# Tuning a minibinder against alpha-ribazole phosphatase

The target is alpha-ribazole phosphatase from Bacteroidota.

Target sequence: MNLTLIRHTSVDVERGVCYGQTDVALSSSFHTEAAQVADKLRSRTFDRIYSSPLSRCLRLADYCGYPDAITDPRLMEMNFGAWEMKKFDEITDPRLQYWFDDYMNVAPTAGESAMQQRRRFIDFTESLRRSLPSSASVAAFTHGGILVHALNAFSGKNYDELFRAVPPYGSVIEVNI

Starting binder sequence: QNQYDPNEPSVTIEEYKIIKAELDKILEERLAEAGGEGAKKVIAEYMKPLKILNKKLLNYISRAI

Here is the predicted structure of the unmutated complex.
């Protein structure tokens, strides 16, 4: 089954601020960036379109011609919990050092770990495989963390390799699930 | 505006683990040699490079977040 993943466009958040699942505003460059995304998609057809429920993904999906994209919370960015909307330099939570030591397995306070995010994305892909033919083409508007997990799970890339070359804002990638 | 700068110093996840283990070993050795007031200074000298290391890891992983 072909899964096309679209990373939302740039956001209007101060550098160094952790925003996670907070519904932050899009950058003033949205229409320029979204036009480029729409151009990458113009020759493609999808049997089903999904989106993260966060507005930065829904607005891009709507711009690209998919106002009726099915929302799924399993497509959201990592939940940073109590650390959201804080600069990392200003977080005094003692859990922060444990998170730096093992960010894949340690959850932010009241948040989720990267491995928990990966789990819900894999569950989403399994639900697609149960509900659609293996020949189906699916699109999902989502976030950078999800793209990294998808490339790890379905393209055989390790996380250090992925973090060297993360697909930028407005990227379109494909994986076979 | 949250785009990473490729010229910002960073470390990989594996590099972080190696460097952190080395910093922790140095801390343990210096604490074993220090007395009460000396321990505060040793901890302060450890925290400076640790904050730099943590920032480098953050510059690396924040590319996706």
């Amino acid at each position: 089954m072909n899964l096309t993943l679209i990373r939302h466009t740039s956001v209007d958040v101060e550098r160094g601020v952790c925003y996670g699942q907070t519904d932050v505003a899009l950058s003033s460059s949205f229409h320029t960036e979204a036009a480029q995304v729409a151009d990458k998609l113009r020759s493609r057809t999808f049997d089903r379109i999904y989106s993260s429920p966060l507005s930065r993904c829904l607005r891009l999906a709507d711009y690209c011609g998919y106002p009726d994209a099915i929302t799924d919370p399993r497509l959201m960015e990592m939940n940073f919990g109590a650390w959201e909307m804080k600069k990392f330099d200003e977080i005094t939570d003692p859990r922060l050092q444990y998170w730096f030591d093992d960010y894949m397995n340690v959850a932010p306070t009241a948040g989720e770990s990267a491995m928990q995010q990966r789990r819900r994305f894999i569950d989403f892909t399994e639900s697609l495989r149960r509900s659609l033919p293996s020949s189906a083409s699916v699109a999902a508007f989502t976030h950078g963390g999800i793209l990294v997990h998808a490339l790890n799970a379905f393209s055989g890339k390790n996380y250090d390799e992925l973090f060297r070359a993360v697909p930028p804002y407005g990227s379109v990638i494909e994986v076979n699930i | 505006q949250n785009q990473y700068d490729p010229n910002e110093p960073s470390v990989t996840i594996e590099e972080y683990k190696i460097i952190k283990a080395e910093l922790d070993k140095i801390l343990e050795e210096r604490l074993a040699e220090a007395g009460g007031e000396g321990a505060k200074k040793v901890i302060a000298e450890y925290m400076k490079p640790l904050k730099i290391l943590n920032k480098k890891l953050l510059n690396y992983i924040s590319r996706a977040i």

Every structure and outcome here is a computed prediction, not a measurement.

## The binder's N-terminal loop and helix 1

Does mutating the binder's asparagine 2 to methionine, aspartate 5 to tyrosine and isoleucine 13 to tryptophan enhance predicted affinity over the incumbent, the best design so far?

Result: No, predicted affinity is diminished. Met2 leaves a faint contact with the target's Tyr19 and Tyr169 to rest on Phe88, while Tyr5 settles against the target's Arg15. Trp13 keeps isoleucine's contacts with the target's Tyr103 and Phe163, but binder residues 13 and 14 lose their backbone hydrogen bonds to its Asp160. The bulky ring may displace the start of helix 1, though no mutation is tested alone.

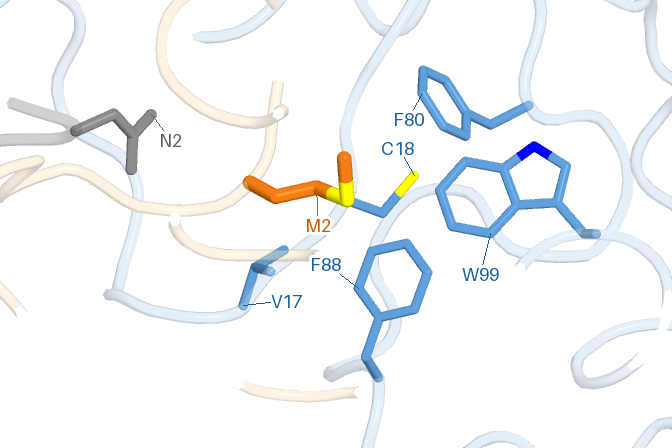
Asparagine 2 to methionine, with the old binder laid onto the new pose: old side chain gray, new one orange, and target residues, including Phe80, Phe88 and Trp99, blue. Throughout, dashed lines are the polar contacts of just the one model drawn; a bond that most other predictions lack is treated as absent in the text.

Is the variant with glutamine 1 to methionine, threonine 12 to lysine and glutamate 14 to lysine predicted to bind better than the incumbent?

Result: No, it is predicted to be a poorer binder. Met1 only grazes the target's Tyr169. Lys12 puts a positive charge against the target's Arg164, which threonine merely brushed, and Lys14 loses the backbone hydrogen bond to its Asp160. The binder's salt bridge to the target's Arg15 passes from Glu8 to Asp5. Repulsion and the lost hydrogen bond are both plausible costs.

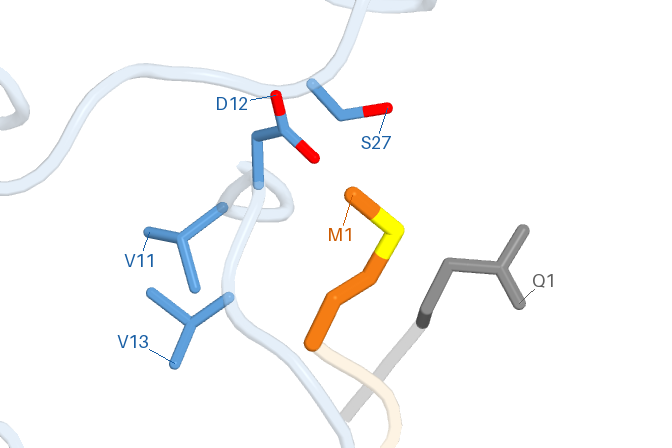
Glutamine 1 to methionine, with the target's Val11, Asp12, Val13 and Ser27.

What is the call on aspartate 5 to threonine: keep, cut or indifferent?

Result: Indifferent; predicted binding is flat. Either loop residue only skims the target's Arg15, so the negative charge seems to contribute little.

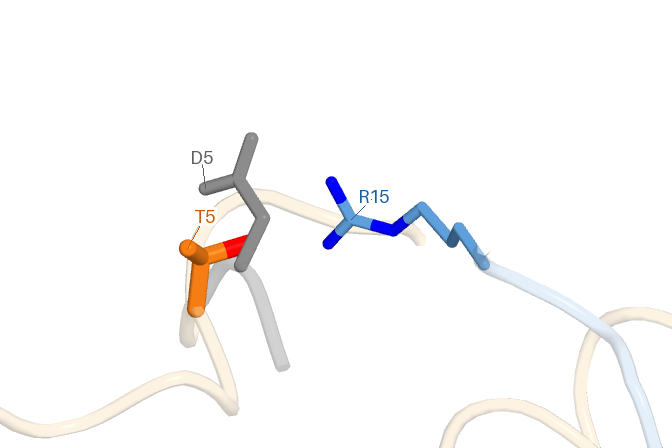
Aspartate 5 to threonine, beside the target's Arg15.

Does serine 10 to tyrosine enhance predicted affinity over the incumbent?

Result: No, predicted affinity is comparable. Serine has no lasting target contact, and the longer tyrosine just reaches the target's Arg164. The binder's Arg63 gains a hydrogen bond to that residue's backbone, without evident benefit.

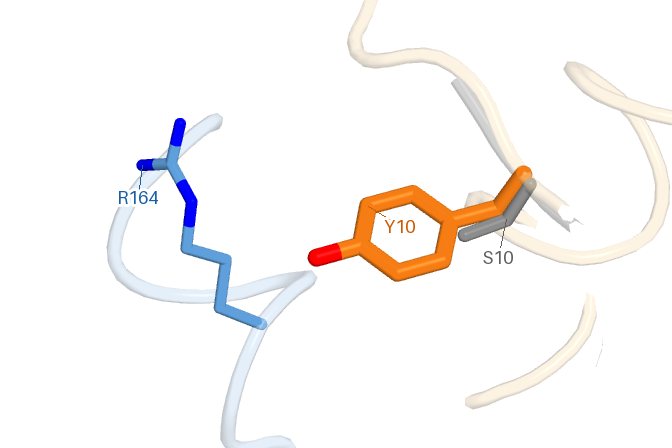
Serine 10 to tyrosine, beside the target's Arg164.

Is the glutamate 33 to alanine variant expected to be the better binder?

Result: No, the two are predicted to be on par. This helix 1 position makes no stable target contact with either side chain. The starting design remains the incumbent.

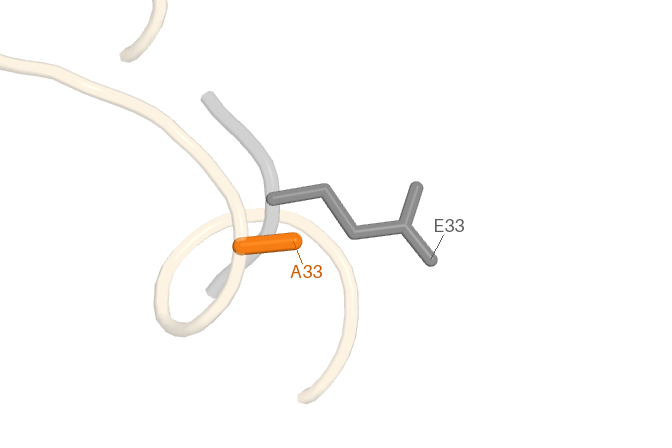
Glutamate 33 to alanine, with no target residue close enough to draw.

## The binder's C-terminus and loop position 10

Keep, cut or indifferent: where does isoleucine 65 to phenylalanine fall?

Result: Keep; predicted binding improves, making this variant the incumbent. At the binder's C-terminus, isoleucine rests on the target's Phe80, whereas phenylalanine also reaches Trp99. A larger, flat ring probably fills the space among these aromatic side chains better.

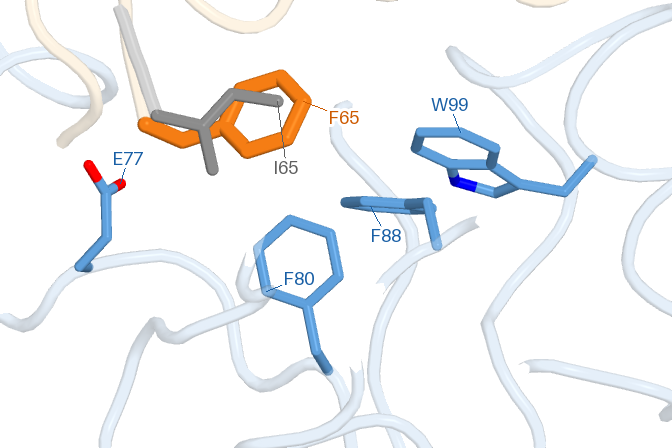
Isoleucine 65 to phenylalanine, among the target's Glu77, Phe80, Phe88 and Trp99.

Does phenylalanine 65 to valine raise predicted affinity?

Result: No, predicted affinity is greatly diminished. Valine still touches the target's Phe80 but gives up Trp99 and lies against the charged Glu77. Together with isoleucine, this suggests that hydrophobicity is not enough here: the site rewards size or an aromatic ring.

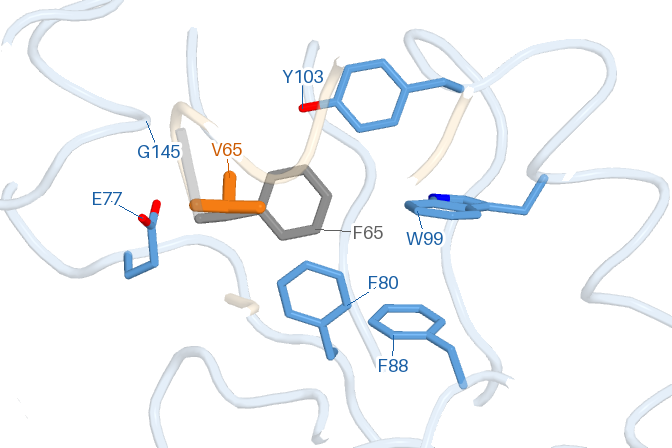
Phenylalanine 65 to valine, with the target's Glu77, Phe80, Phe88, Trp99, Tyr103 and Gly145.

With Phe65 in the binder, is serine 10 to tyrosine predicted to beat the incumbent?

Result: Yes, it is predicted to be the better binder, and Tyr10 is carried forward. Again the ring makes only glancing contact with the target's Arg164, where serine made none. Tyrosine can stack against arginine, but the contacts do not explain why a previously neutral mutation now helps.

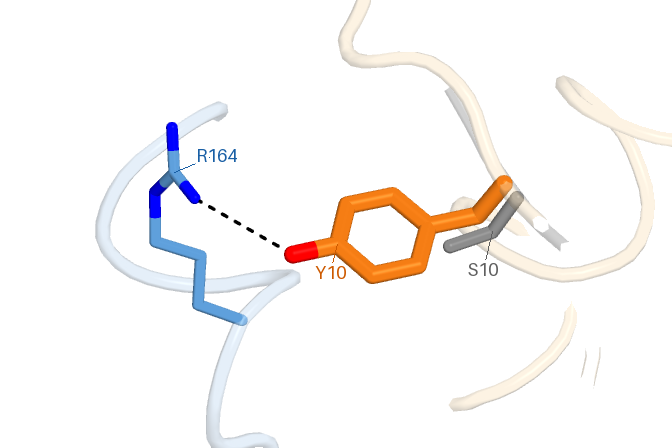
Serine 10 to tyrosine, near the target's Arg164.

## Helix 2 against the target's aromatic face

What is the call on leucine 57 to tyrosine?

Result: Cut; predicted binding worsens. Both side chains lie on the target's Phe100, but contacts shift elsewhere. The binder's Ile61 loses the target's Phe163, and its Phe65 trades Trp99 for Tyr103. Despite fresh contacts by the binder's Ile13 and Ala64, the larger ring may unsettle the fit of helix 2.

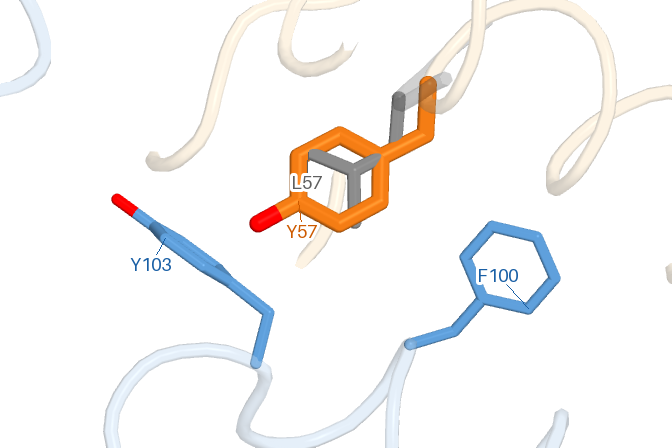
Leucine 57 to tyrosine, beside the target's Phe100 and Tyr103.

Does isoleucine 61 to leucine enhance predicted affinity?

Result: No, predicted affinity is comparable, so Ile61 stays. Leucine keeps the target's Tyr103 and Phe163 while letting go of Trp99. This aromatic patch apparently accepts either branched shape.

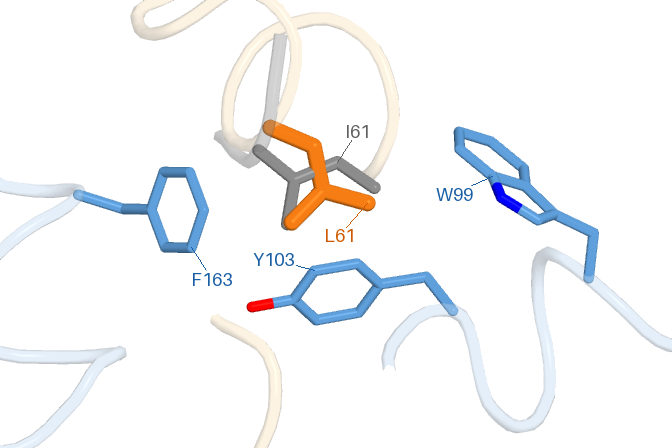
Isoleucine 61 to leucine, with the target's Trp99, Tyr103 and Phe163.

## Around the target's Asp160, Phe163 and Arg164

Is the arginine 63 to histidine variant predicted to bind better than the incumbent?

Result: No, it is predicted to bind more poorly. Near the end of helix 2, arginine hydrogen-bonds to the backbone of the target's Phe163 and Arg164 and lies on Val166. Histidine keeps Val166 but loses those bonds, probably for lack of reach. The binder's Glu14 also loses its bond to the target's Asp160. New backbone hydrogen bonds from binder residues 63 and 65, to the target's Arg7 and Tyr19 respectively, do not compensate.

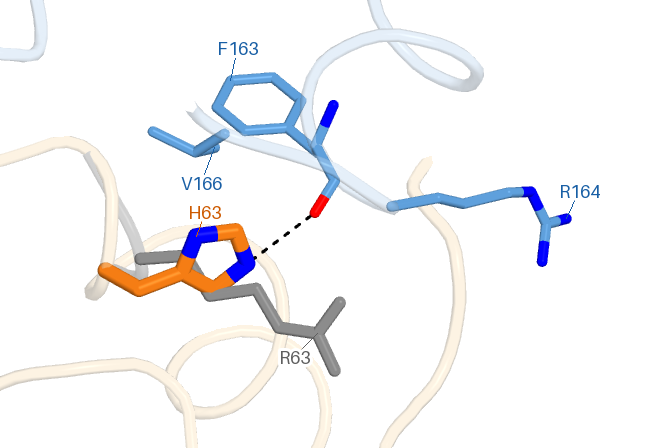
Arginine 63 to histidine, with the target's Phe163, Arg164 and Val166.

Keep, cut or indifferent for arginine 63 to glutamate?

Result: Cut; predicted binding worsens sharply. Glutamate forms a salt bridge with the target's Arg7, yet its carboxylate cannot donate hydrogen bonds to backbone carbonyls. The bonds to the target's Phe163 and Arg164 vanish, and the binder's Glu14 again lets go of Asp160. A new salt bridge need not repay what it displaces.

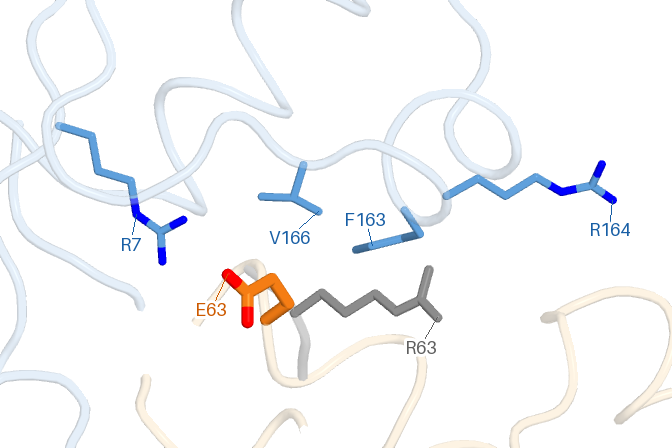
Arginine 63 to glutamate, with the target's Arg7, Phe163, Arg164 and Val166.

Does arginine 63 to tyrosine improve predicted affinity?

Result: No, predicted affinity falls steeply. The ring covers the target's Val166 and Pro168, but the same hydrogen bonds are lost, and the binder's Phe65 slips from the target's Trp99 toward Met78 and Tyr103. All three replacements point to arginine's long, hydrogen-donating side chain as an anchor, so it stays.

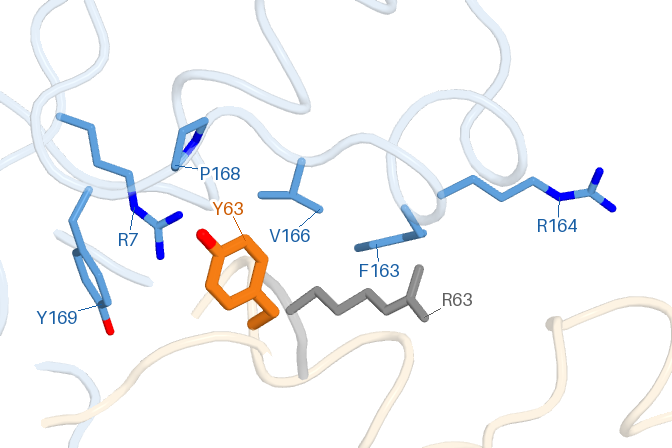
Arginine 63 to tyrosine, with the target's Arg7, Phe163, Arg164, Val166, Pro168 and Tyr169.

Is the glutamate 14 to arginine variant expected to be a better binder?

Result: No, it is predicted to be on par, and Glu14 stays. A positive charge might seem to suit the target's Asp160, but either residue bonds to it through the backbone, which probably explains why charge matters little. The binder's Tyr60 loses a hydrogen bond to Asp160, while its Phe65 gains one to the target's Tyr19.

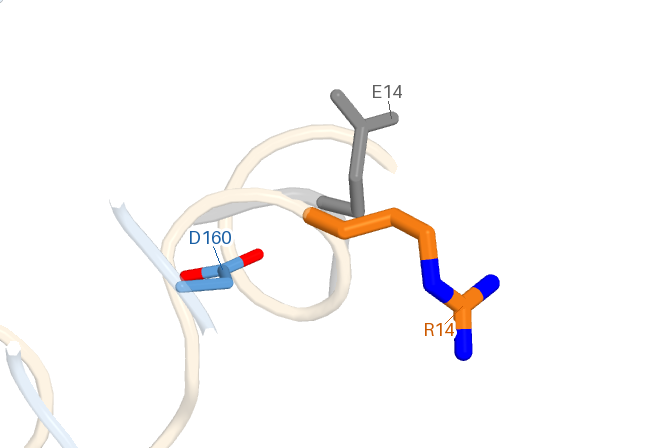
Glutamate 14 to arginine, beside the target's Asp160.

What is the call on combining lysine 41 to glutamate, methionine 47 to glutamine and tyrosine 60 to leucine?

Result: Keep; predicted binding improves, and all three mutations enter the incumbent. Of these helix 2 positions, only 60 holds contact with the target. Leucine gives up tyrosine's hydrogen bonds and packing with the target's Asp160 but stays on Phe163 and Arg164. The binder's Tyr10 now leans firmly on Arg164, and its Phe65 gains a backbone bond to the target's Tyr19. The smaller leucine may allow closer seating, but no single mutation can take the credit.

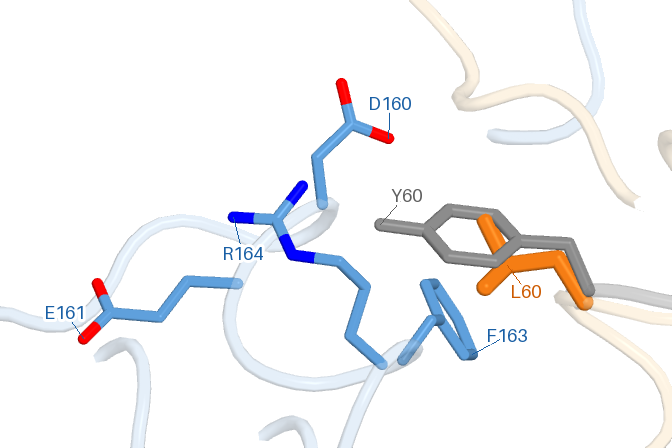
Tyrosine 60 to leucine, with the target's Asp160, Glu161, Phe163 and Arg164.

## Helix 2 beside the target's Phe88, Trp99 and Phe100

Does leucine 57 to proline enhance predicted affinity over the incumbent?

Result: No, predicted affinity is greatly diminished. Leucine rests on the target's Phe100, whereas the proline variant cannot be placed reliably on the target. Proline lacks the backbone NH that a helix relies on, so it probably distorts helix 2.

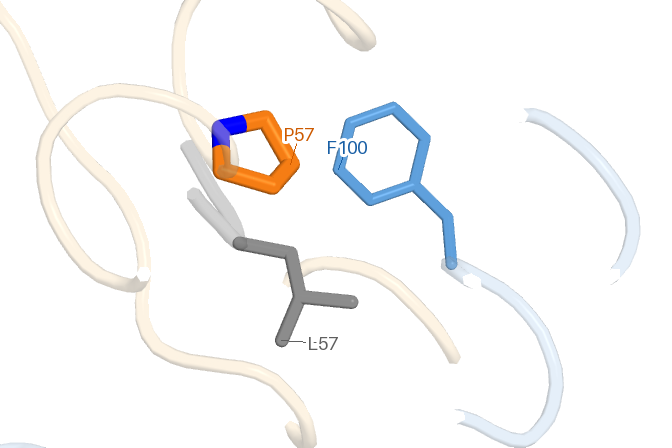
Leucine 57 to proline, with the target's Phe100.

Is the variant with glutamine 3 to leucine, tyrosine 4 to phenylalanine and isoleucine 61 to methionine predicted to bind better?

Result: No, it is predicted to be a poorer binder. The two loop positions lose their light contacts with the target's Tyr169 and Val166, while Met61 touches the same aromatic residues as isoleucine. The binder's Lys55 gains a salt bridge to the target's Asp89, but its Phe65 loses a backbone hydrogen bond to Arg7. The contacts do not reveal which mutation is responsible.

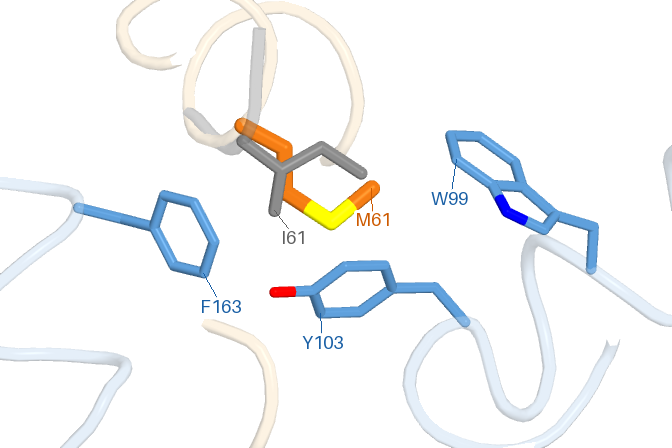
Isoleucine 61 to methionine, with the target's Trp99, Tyr103 and Phe163.

Keep, cut or indifferent for leucine 58 to asparagine?

Result: Cut; predicted binding worsens. Leucine sits against the target's Phe88 and Trp99, while asparagine keeps Phe88 and exchanges Trp99 for Phe100. The binder's Phe65 also loses the target's Phe88 and Trp99, along with its bond to Arg7. A polar amide probably suits this nonpolar cluster poorly and loosens the neighboring C-terminus.

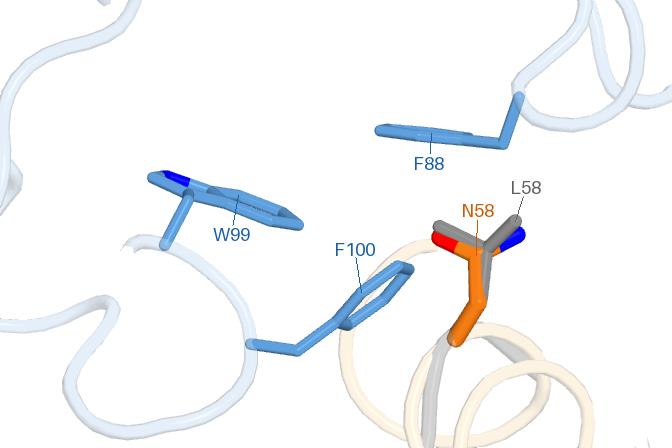
Leucine 58 to asparagine, with the target's Phe88, Trp99 and Phe100.

## What this target wants from a binder

The best design carries serine 10 to tyrosine, lysine 41 to glutamate, methionine 47 to glutamine, tyrosine 60 to leucine and isoleucine 65 to phenylalanine. It is predicted to bind far better than the start, with a confidently modelled interface.

Final binder sequence: QNQYDPNEPYVTIEEYKIIKAELDKILEERLAEAGGEGAKEVIAEYQKPLKILNKKLLNLISRAF

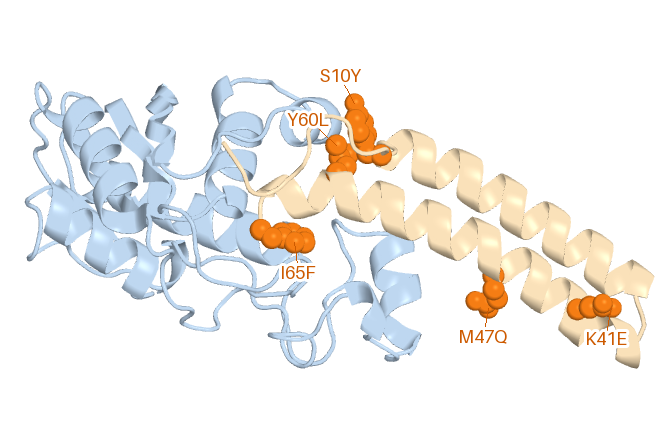
The whole final complex, with the target pale blue, the binder pale orange and side chains that differ from the start as orange spheres.

The predictions favor a nonpolar face on helix 2 against the target's aromatic residues: leucine at 57 and 58, and isoleucine or leucine at 61. Phenylalanine at 65 extends this face among the target's Phe80, Phe88, Trp99 and Tyr103. Leucine at 60 and tyrosine at 10 sit against the target's Arg164, although the former is tested only with other mutations and the latter helps only once Phe65 is present.

Among polar contacts, the predictions favor arginine at 63, bonded to the target's backbone at Arg164, and the backbone of binder residues 13 and 14 held against the target's Asp160. The binder's Tyr16 and Asn54 also bond to the target's Gln97, Lys20 to Asp101, and Ala64 to Gly145, but these binder positions are untested.

The predictions disfavor valine at 65, tyrosine or proline at 57, asparagine at 58, and histidine, glutamate or tyrosine at 63. Lysine at 12 and tryptophan at 13 are suspect but never isolated. Overall, they favor filling the aromatic site at the binder's C-terminus while preserving the hydrogen bonds to the target's Asp160 and Arg164.